# Designing a minibinder for a PilZ domain

The target is a PilZ domain-containing protein from Methylobacterium.

Target sequence: MHEKRSSVRYAATGFALIKPEFGLHISCTVINRSDGGARLKVLSVLGVPDEFLLVVDAETKRARVAWRSPNELGVAFTLGGDTAADTIPQ

Starting binder: SRREFMREALRVQNSEAGVSRRIMRRMLRALEEGDYEELKRLVRENWSRVMDEDQVQAVLNFIDRLAQ

Backbone model:
């Protein structure tokens, strides 16, 4: 059992939006997620940038791609998504 | 809220999938009226050609969570 960062609270399997800094939004589905990241299924990873905002369950998180396959992305969440600060801004 | 997210997601996905304005309006109306069976039926009918079965099921599950 991890302390308060447990993945227990978050397997929100569902529908999400990828919001790149440039270009159109892309819909995707969430295979699983934790406090630190998510595995996403997309129709194609072509054109998906390495960094973007991910909207999941009406919550917006800043994300960086950790790995790609033809129809899946593994992403790591960065701290800038919920707090002002130091990554891809507002 | 989950409803506001779903409204935006419907607009994005329907635009990318080339779904007619008439069908998009029916989906949005179903969402606003809480007619989740109609919303699910429209999603199955119109998004299955641009999503695989796992993706469609994830959307249907999300819609079921709106009903809770």
């Amino acid at each position: 059992m991890h302390e308060k960062r447990s993945s227990v609270r978050y397997a929100a399997t569902g529908f999400a939006l990828i919001k790149p800094e440039f270009g159109l939004h892309i819909s995707c589905t969430v295979i699983n997620r934790s406090d630190g990241g998510a595995r996403l299924k997309v129709l194609s990873v072509l054109g998906v940038p390495d960094e973007f905002l991910l909207v999941v369950d009406a919550e917006t998180k800043r994300a960086r791609v950790a790995w790609r396959s033809p129809n899946e992305l593994g992403v790591a969440f960065t701290l800038g998504g919920d707090t002002a600060a130091d990554t891809i801004p507002q | 809220s989950r409803r506001e997210f779903m409204r935006e997601a419907l607009r994005v996905q329907n635009s990318e999938a080339g779904v007619s304005r008439r069908i998009m309006r029916r989906m949005l109306r179903a969402l606003e009226e809480g007619d989740y069976e109609e919303l699910k039926r429209l999603v199955r009918e119109n998004w299955s050609r641009v999503m695989d079965e796992d993706q469609v099921q994830a959307v249907l599950n999300f819609i079921d969570r709106l009903a809770q």

All structures and outcomes below are computed predictions, plausible but untested by experiment.

## Step 1: M6L, D52E, R65F

With M6L, D52E and R65F, the binder is expected to bind less tightly, so the starting sequence remains our working design. Binder Met6 originally rests on target Phe15, while binder Asp52 and Arg65 form salt bridges with target Lys41 and Asp57, respectively. Glutamate keeps its predecessor's charge, but phenylalanine cannot form a salt bridge. That is a possible cost, though the variant cannot be placed reliably on the target.

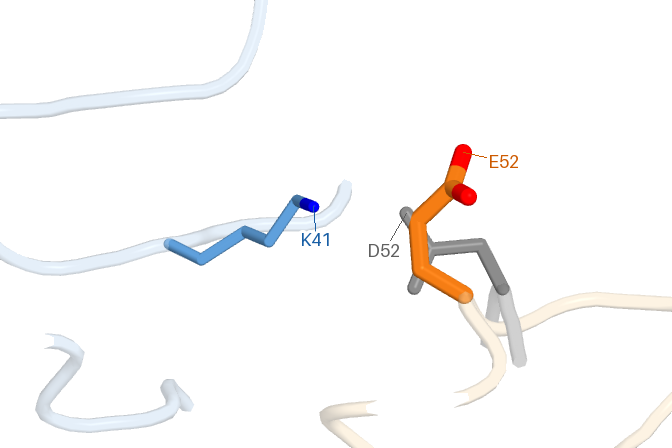
D52E beside target Lys41, with the old side chain gray, the new one orange and the target residue blue. These views use one predicted model apiece and draw its polar contacts as dashes; only those that persist from model to model count as bonds in the text.

## Step 2: F5V, D52H

Note on F5V and D52H: predicted binding goes down. Phe5, in the binder's first helix, lies against target Phe15, Ala16, Leu17, Val55 and Ala58. The new contacts are uncertain, but valine probably covers less of this hydrophobic patch, and histidine gives up the negative charge facing target Lys41.

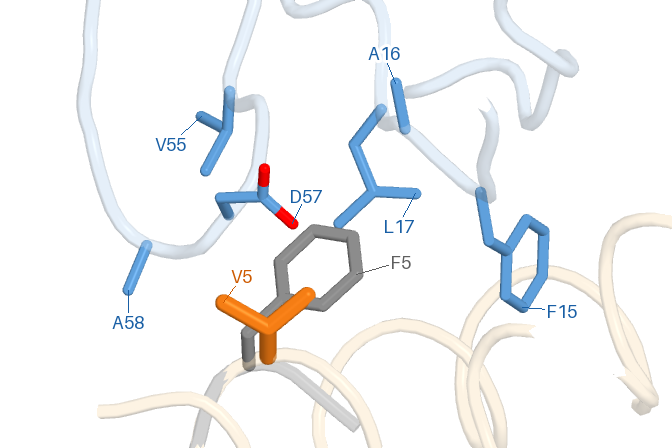
F5V overlaid on the earlier pose, near target Phe15, Leu17 and Val55.

## Step 3: A9M, E16K, F62I

The A9M, E16K, F62I variant seems, by prediction, to bind less strongly than the working design. Binder Ala9 and Phe62 both meet target Phe15, and binder Glu16 grazes target His25. Methionine may crowd a small space and isoleucine removes an aromatic ring, but no dependable complex emerges to check either idea.

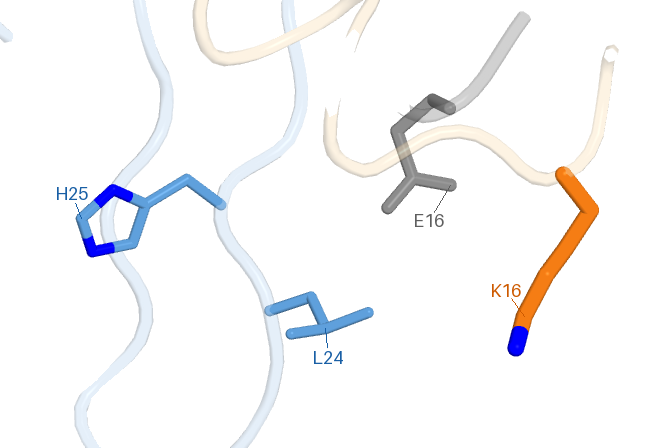
E16K overlaid on the earlier pose, near target Leu24 and His25.

## Step 4: V12L, Q13L, D52A

With V12L, Q13L and D52A, weaker binding is expected. Binder Val12 touches target Leu17 and His25, and binder Gln13 hydrogen-bonds to target Ser27. The variant's position is unresolved, but a leucine side chain cannot make that bond, nor can alanine keep the salt bridge to target Lys41.

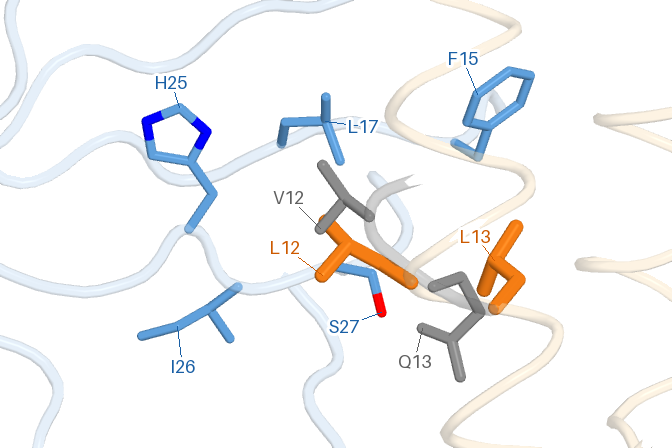
V12L and Q13L with target Leu17, His25 and Ser27.

## Step 5: S1L, E8R, E16D

Note on S1L, E8R and E16D: computed binding falls. Binder Ser1 and Glu16 only brush the target, whereas binder Glu8 leans on target Leu17 and pairs with target Lys19. Arginine might repel that lysine, although the new arrangement is unclear.

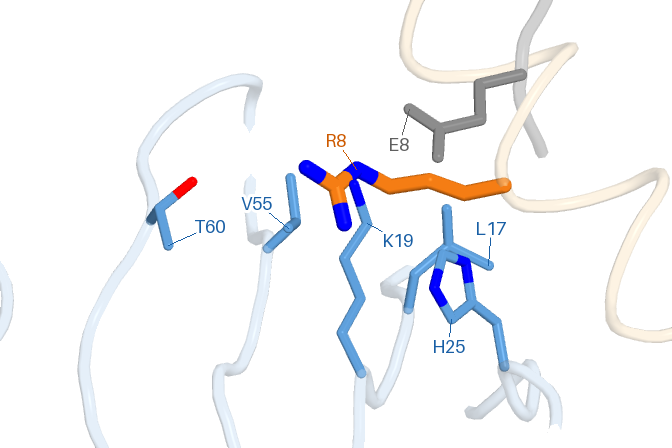
E8R overlaid on the earlier pose, near target Leu17 and Lys19.

## Step 6: F5E, E8L, D52N

It seems from the prediction that the F5E, E8L, D52N variant binds less strongly than the working design. It has no reliable placement. Chemically, it puts a charge where binder Phe5 covers hydrophobic surface and removes the acidic partners of target Lys19 and Lys41, any of which could hurt.

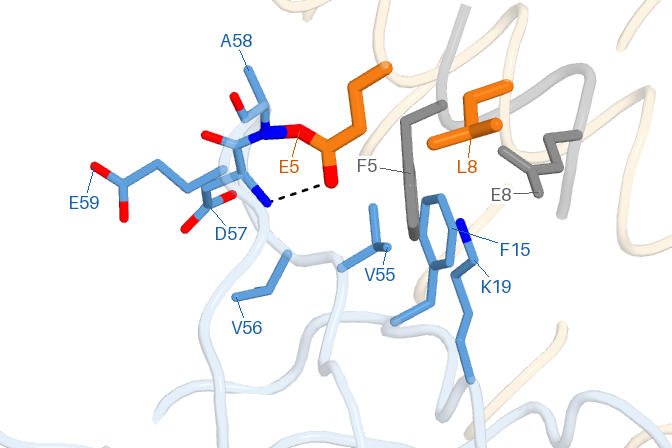
F5E and E8L with target Phe15, Lys19 and Val55.

## Step 7: A58Y

With A58Y, the binder is expected to hold less tightly. Ala58, in the binder's fourth helix, sits against target Gly14. Glycine allows a close approach, so a bulky ring may push the helix away. We infer this from the old contact, since the new geometry is uncertain.

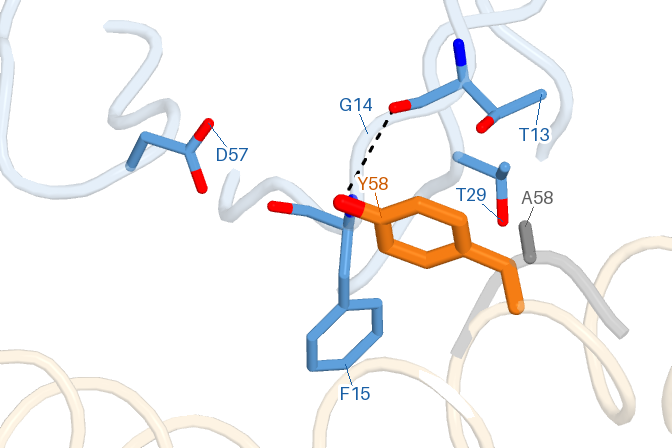
A58Y with target Gly14, Phe15 and Thr29.

## Step 8: R2F, F5L, D52W

Note on R2F, F5L and D52W: modelled binding drops. Binder Arg2 hardly reaches target Ala58, so it has little contact to lose. Leucine may not match the broad ring of binder Phe5, and tryptophan offers target Lys41 no opposite charge. Where the new side chains settle is unknown.

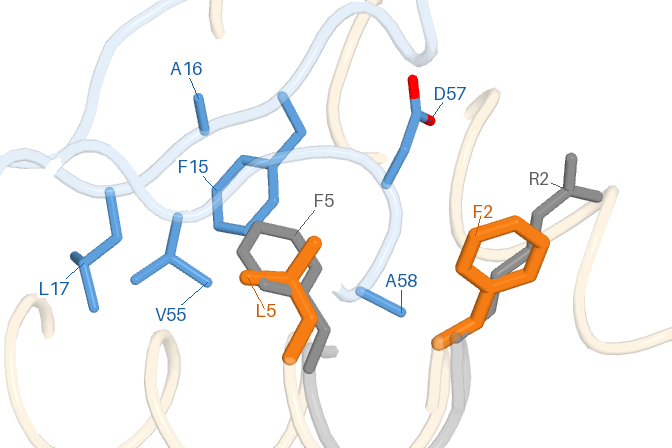
F5L and R2F with target Phe15, Leu17 and Ala58.

## Step 9: E8L

The E8L variant appears, in the computation, to bind less strongly than the working design. This isolates one change from step 6. Leucine could in principle suit target Leu17, but it cannot pair with target Lys19. The acid therefore seems useful here, though the variant yields no trustworthy complex.

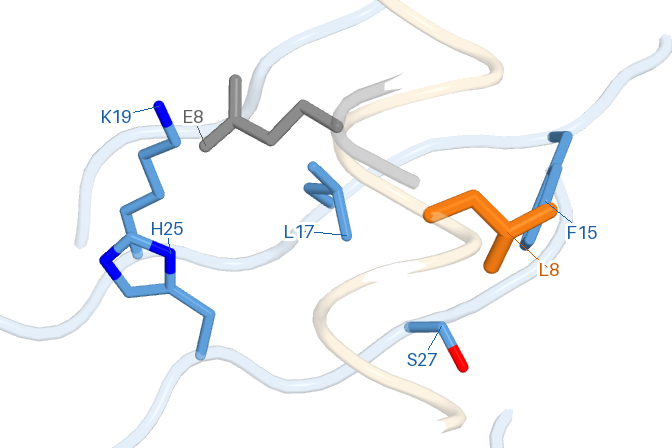
E8L overlaid on the earlier pose, near target Leu17 and Lys19.

## Step 10: A9L, V12N

With A9L and V12N, looser binding is expected. Binder Ala9 and Val12, one helical turn apart, both touch target Leu17. Leucine may be too large for the first site and asparagine too polar for the second, but their contacts cannot be assigned.

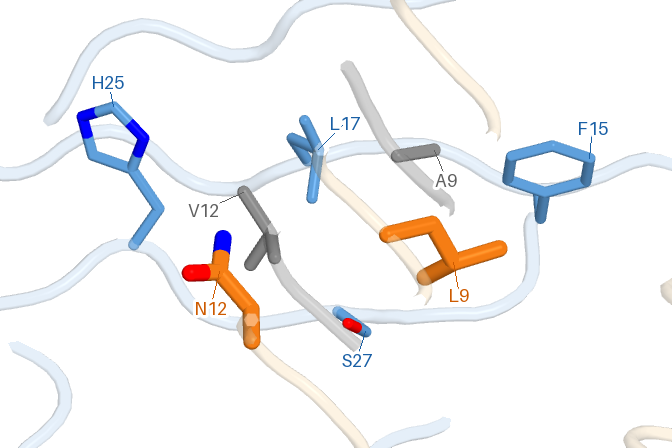
A9L and V12N with target Phe15, Leu17 and His25.

## Step 11: V50L, D54Q, R65S

Note on V50L, D54Q and R65S: predicted binding declines, and we still keep the starting sequence. Binder Val50 skims target Leu43, and binder Asp54 has no lasting partner. Losing the salt bridge from binder Arg65 to target Asp57 is a plausible cause, though the variant's fit remains doubtful.

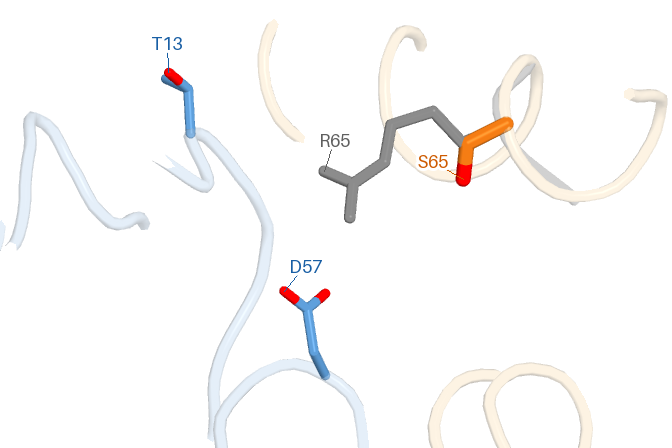
R65S overlaid on the earlier pose, near target Thr13 and Asp57.

## Step 12: M51Y

It seems from the prediction that the M51Y variant binds far more strongly than the working design, which it replaces. In a binder loop, Met51 touches target Phe15, whereas the new tyrosine lies against target Leu43. Its ring may provide a better hydrophobic surface there.

The interface also rearranges. Binder Val50 settles onto target Leu43, and binder Gln13 reaches target Phe15. Binder Met6 and Trp47 leave that phenylalanine, and binder Gln55 loses its packing against target Thr29.

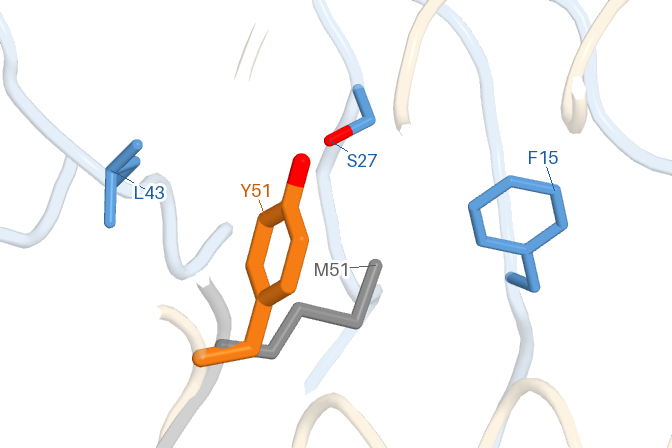
M51Y with target Phe15, Ser27 and Leu43.

## Step 13: W47Y, A58N

With W47Y and A58N, the binder is expected to bind more tightly, and both changes are kept. Binder position 47 has no stable target contact before or after. Binder Asn58 nestles against target Gly14, which alanine by now only grazes, so modest growth may suit a site where tyrosine seemed too bulky.

Elsewhere, binder Tyr51 gains a hydrogen bond to target Ser27, while binder Gln13 and Gln55 lose packing contacts. Neither change can be credited alone.

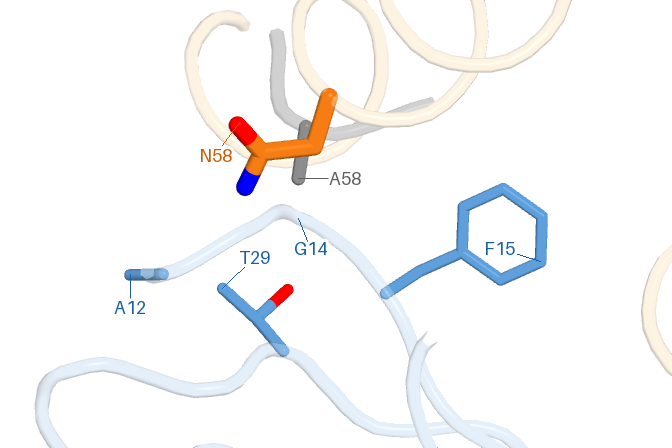
A58N with target Gly14, Phe15 and Thr29.

## Step 14: R44E

Note on R44E: predicted binding goes down sharply, and the working design stands. Position 44, in the binder's third helix, makes no persistent target contact with either charge. The contacts do not explain this result.

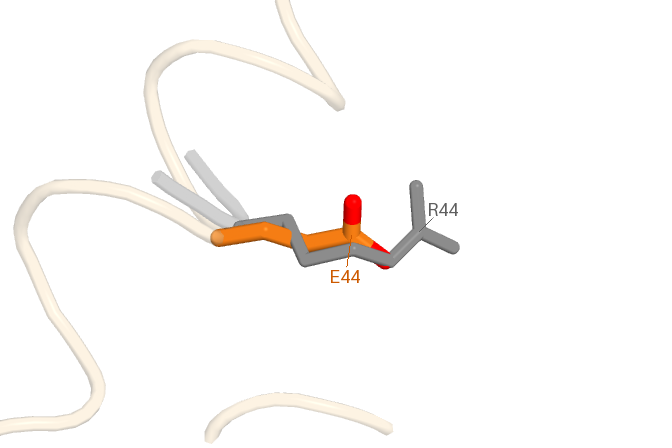
R44E, with no target residue close enough to draw.

## Step 15: Q13F, S15A, R44E

The Q13F, S15A, R44E variant seems, as modelled, to bind more strongly, and it becomes the working design. Binder Gln13 only brushes target Phe15 and Ser27, but the new ring presses against both, plausibly burying more surface. Binder Gln55 gains a hydrogen bond to target Thr29, while binder Tyr51 loses its bond to target Ser27.

Binder Ala15 and Glu44 have no steady target partners, though alanine may stabilize its helix. R44E is carried forward despite its result alone, so a favorable group does not vouch for each member.

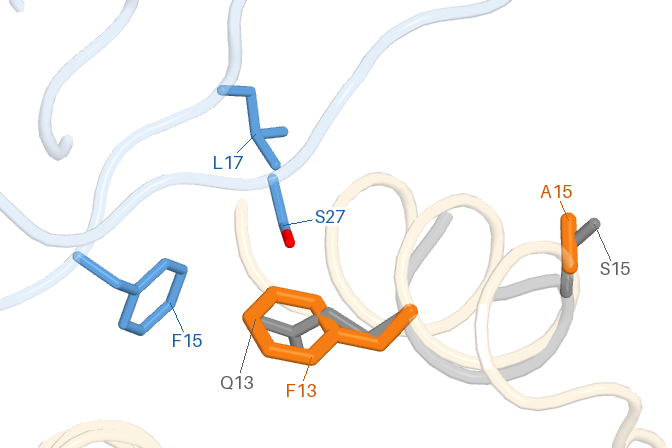
Q13F and S15A with target Phe15, Leu17 and Ser27.

## Step 16: R2P, R25E, V59I

With R2P, R25E and V59I, tighter binding is expected, and all three are kept. Binder Ile59 meets target Phe15 as valine does, and its extra carbon may fill the space better. Proline removes a salt bridge that binder Arg2 by now makes with target Asp57, binder Asn58 loses contact with target Phe15, and binder position 25 stays off the interface. The contributions cannot be separated.

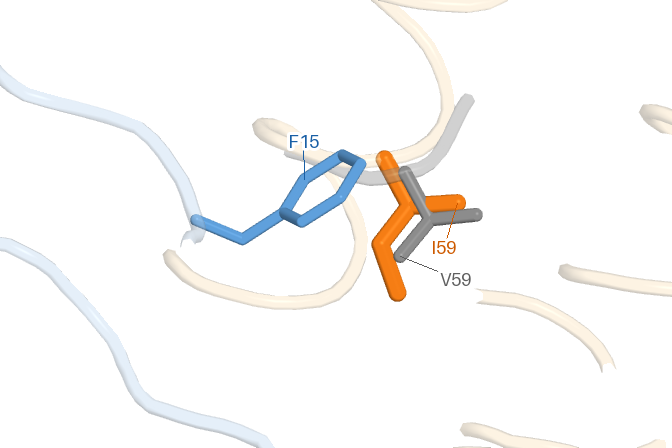
V59I with target Phe15.

## Step 17: E8K, I59L, F62T

Note on E8K, I59L and F62T: computed binding falls steeply, so the changes are dropped. Binder position 8 leaves target Leu17 and merely grazes target Gln90. Binder Leu59 touches target Gly14, Phe15 and Thr29, while binder Thr62 keeps contact with target Phe15 and hydrogen-bonds to the target backbone at Gly14.

These and other gains come with losses: binder Ala9 leaves target Leu17, binder Asn58 leaves target Gly14, and binder Gln55 loses its bond to the backbone of target Cys28. New contacts need not mean a better interface.

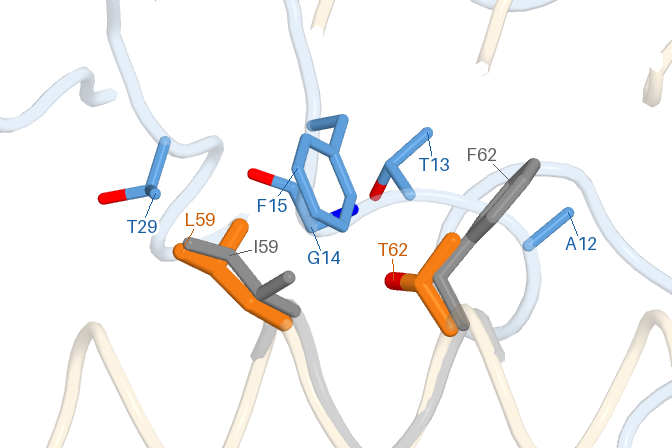
I59L and F62T near target Gly14, Phe15 and Thr29, with the old binder overlaid on the new pose.

## Step 18: V12L, V50K, D52W

It seems from the prediction that the V12L, V50K, D52W variant binds far less strongly than the working design. Binder Val12 fits among target Leu17, His25, Ile26 and Ser27, where leucine may be crowded. Lysine puts a charge at the contact with target Leu43, and tryptophan forfeits the salt bridge to target Lys41. Without a reliable complex, each remains only a suspect.

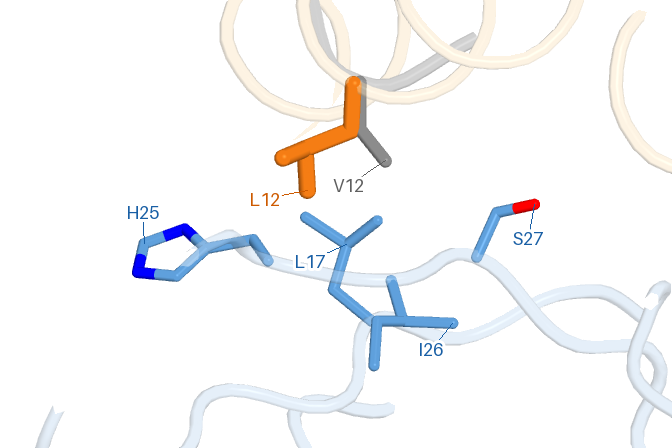
V12L overlaid on the earlier pose, near target Leu17, His25, Ile26 and Ser27.

## Step 19: F5A, A9G, F13L

With F5A, A9G and F13L, the binder is expected to bind much less tightly. All three original residues touch target Phe15, and the first two also meet target Leu17. The variant's placement is uncertain, but smaller side chains probably uncover this patch, and glycine may loosen the helix.

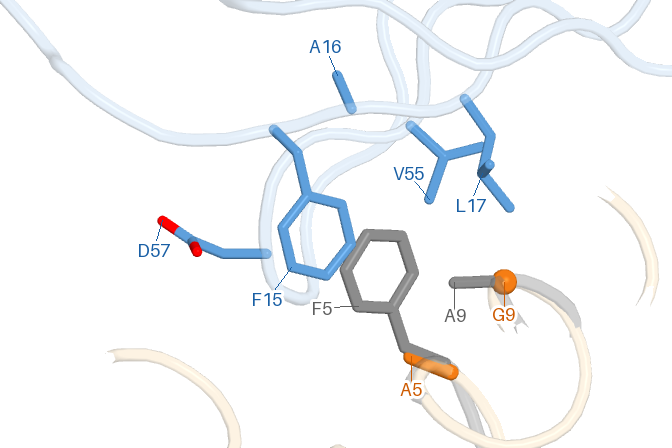
F5A and A9G overlaid on the earlier pose, near target Phe15, Leu17 and Val55.

## What the target wants

The best design comes from step 16 and is predicted to bind far better than the start. It carries R2P, Q13F, S15A, R25E, R44E, W47Y, M51Y, A58N and V59I.

Final binder: SPREFMREALRVFNAEAGVSRRIMERMLRALEEGDYEELKRLVEENYSRVYDEDQVQNILNFIDRLAQ

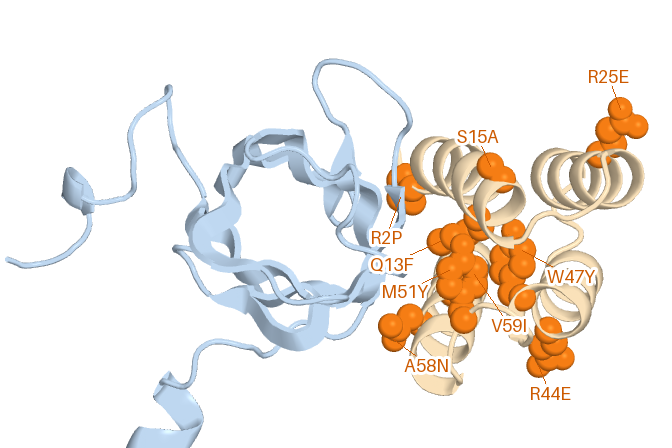
The final complex, with the target pale blue, the binder pale orange and side chains that differ from the start as orange spheres.

The predictions favor hydrophobic cover for the target strand bearing Phe15 and Leu17. The binder supplies aromatic Phe5, Phe13 and Phe62, compact Ala9 and Val12, and branched Ile59. Binder Val50 and Tyr51 extend this cover to target Leu43, and M51Y is the only gain isolated to a single change.

The favored design surrounds this core with polar contacts. Binder Asp52 pairs with target Lys41, and hydrogen bonds join binder Glu16 to target Ser27, binder Gln55 to target Thr29 and the Cys28 backbone, and binder Asn58 to the target backbone at Gly14. Glutamate is also preferred at binder position 8, although its final contact is with target Leu17 and the original salt bridge is gone.

As single changes, E8L, A58Y and R44E are disfavored. Grouped changes suggest, less firmly, that a binder should avoid shrinking its aromatic anchors, enlarging positions 9 and 12, placing charges at 5 or 50, or replacing Asp52.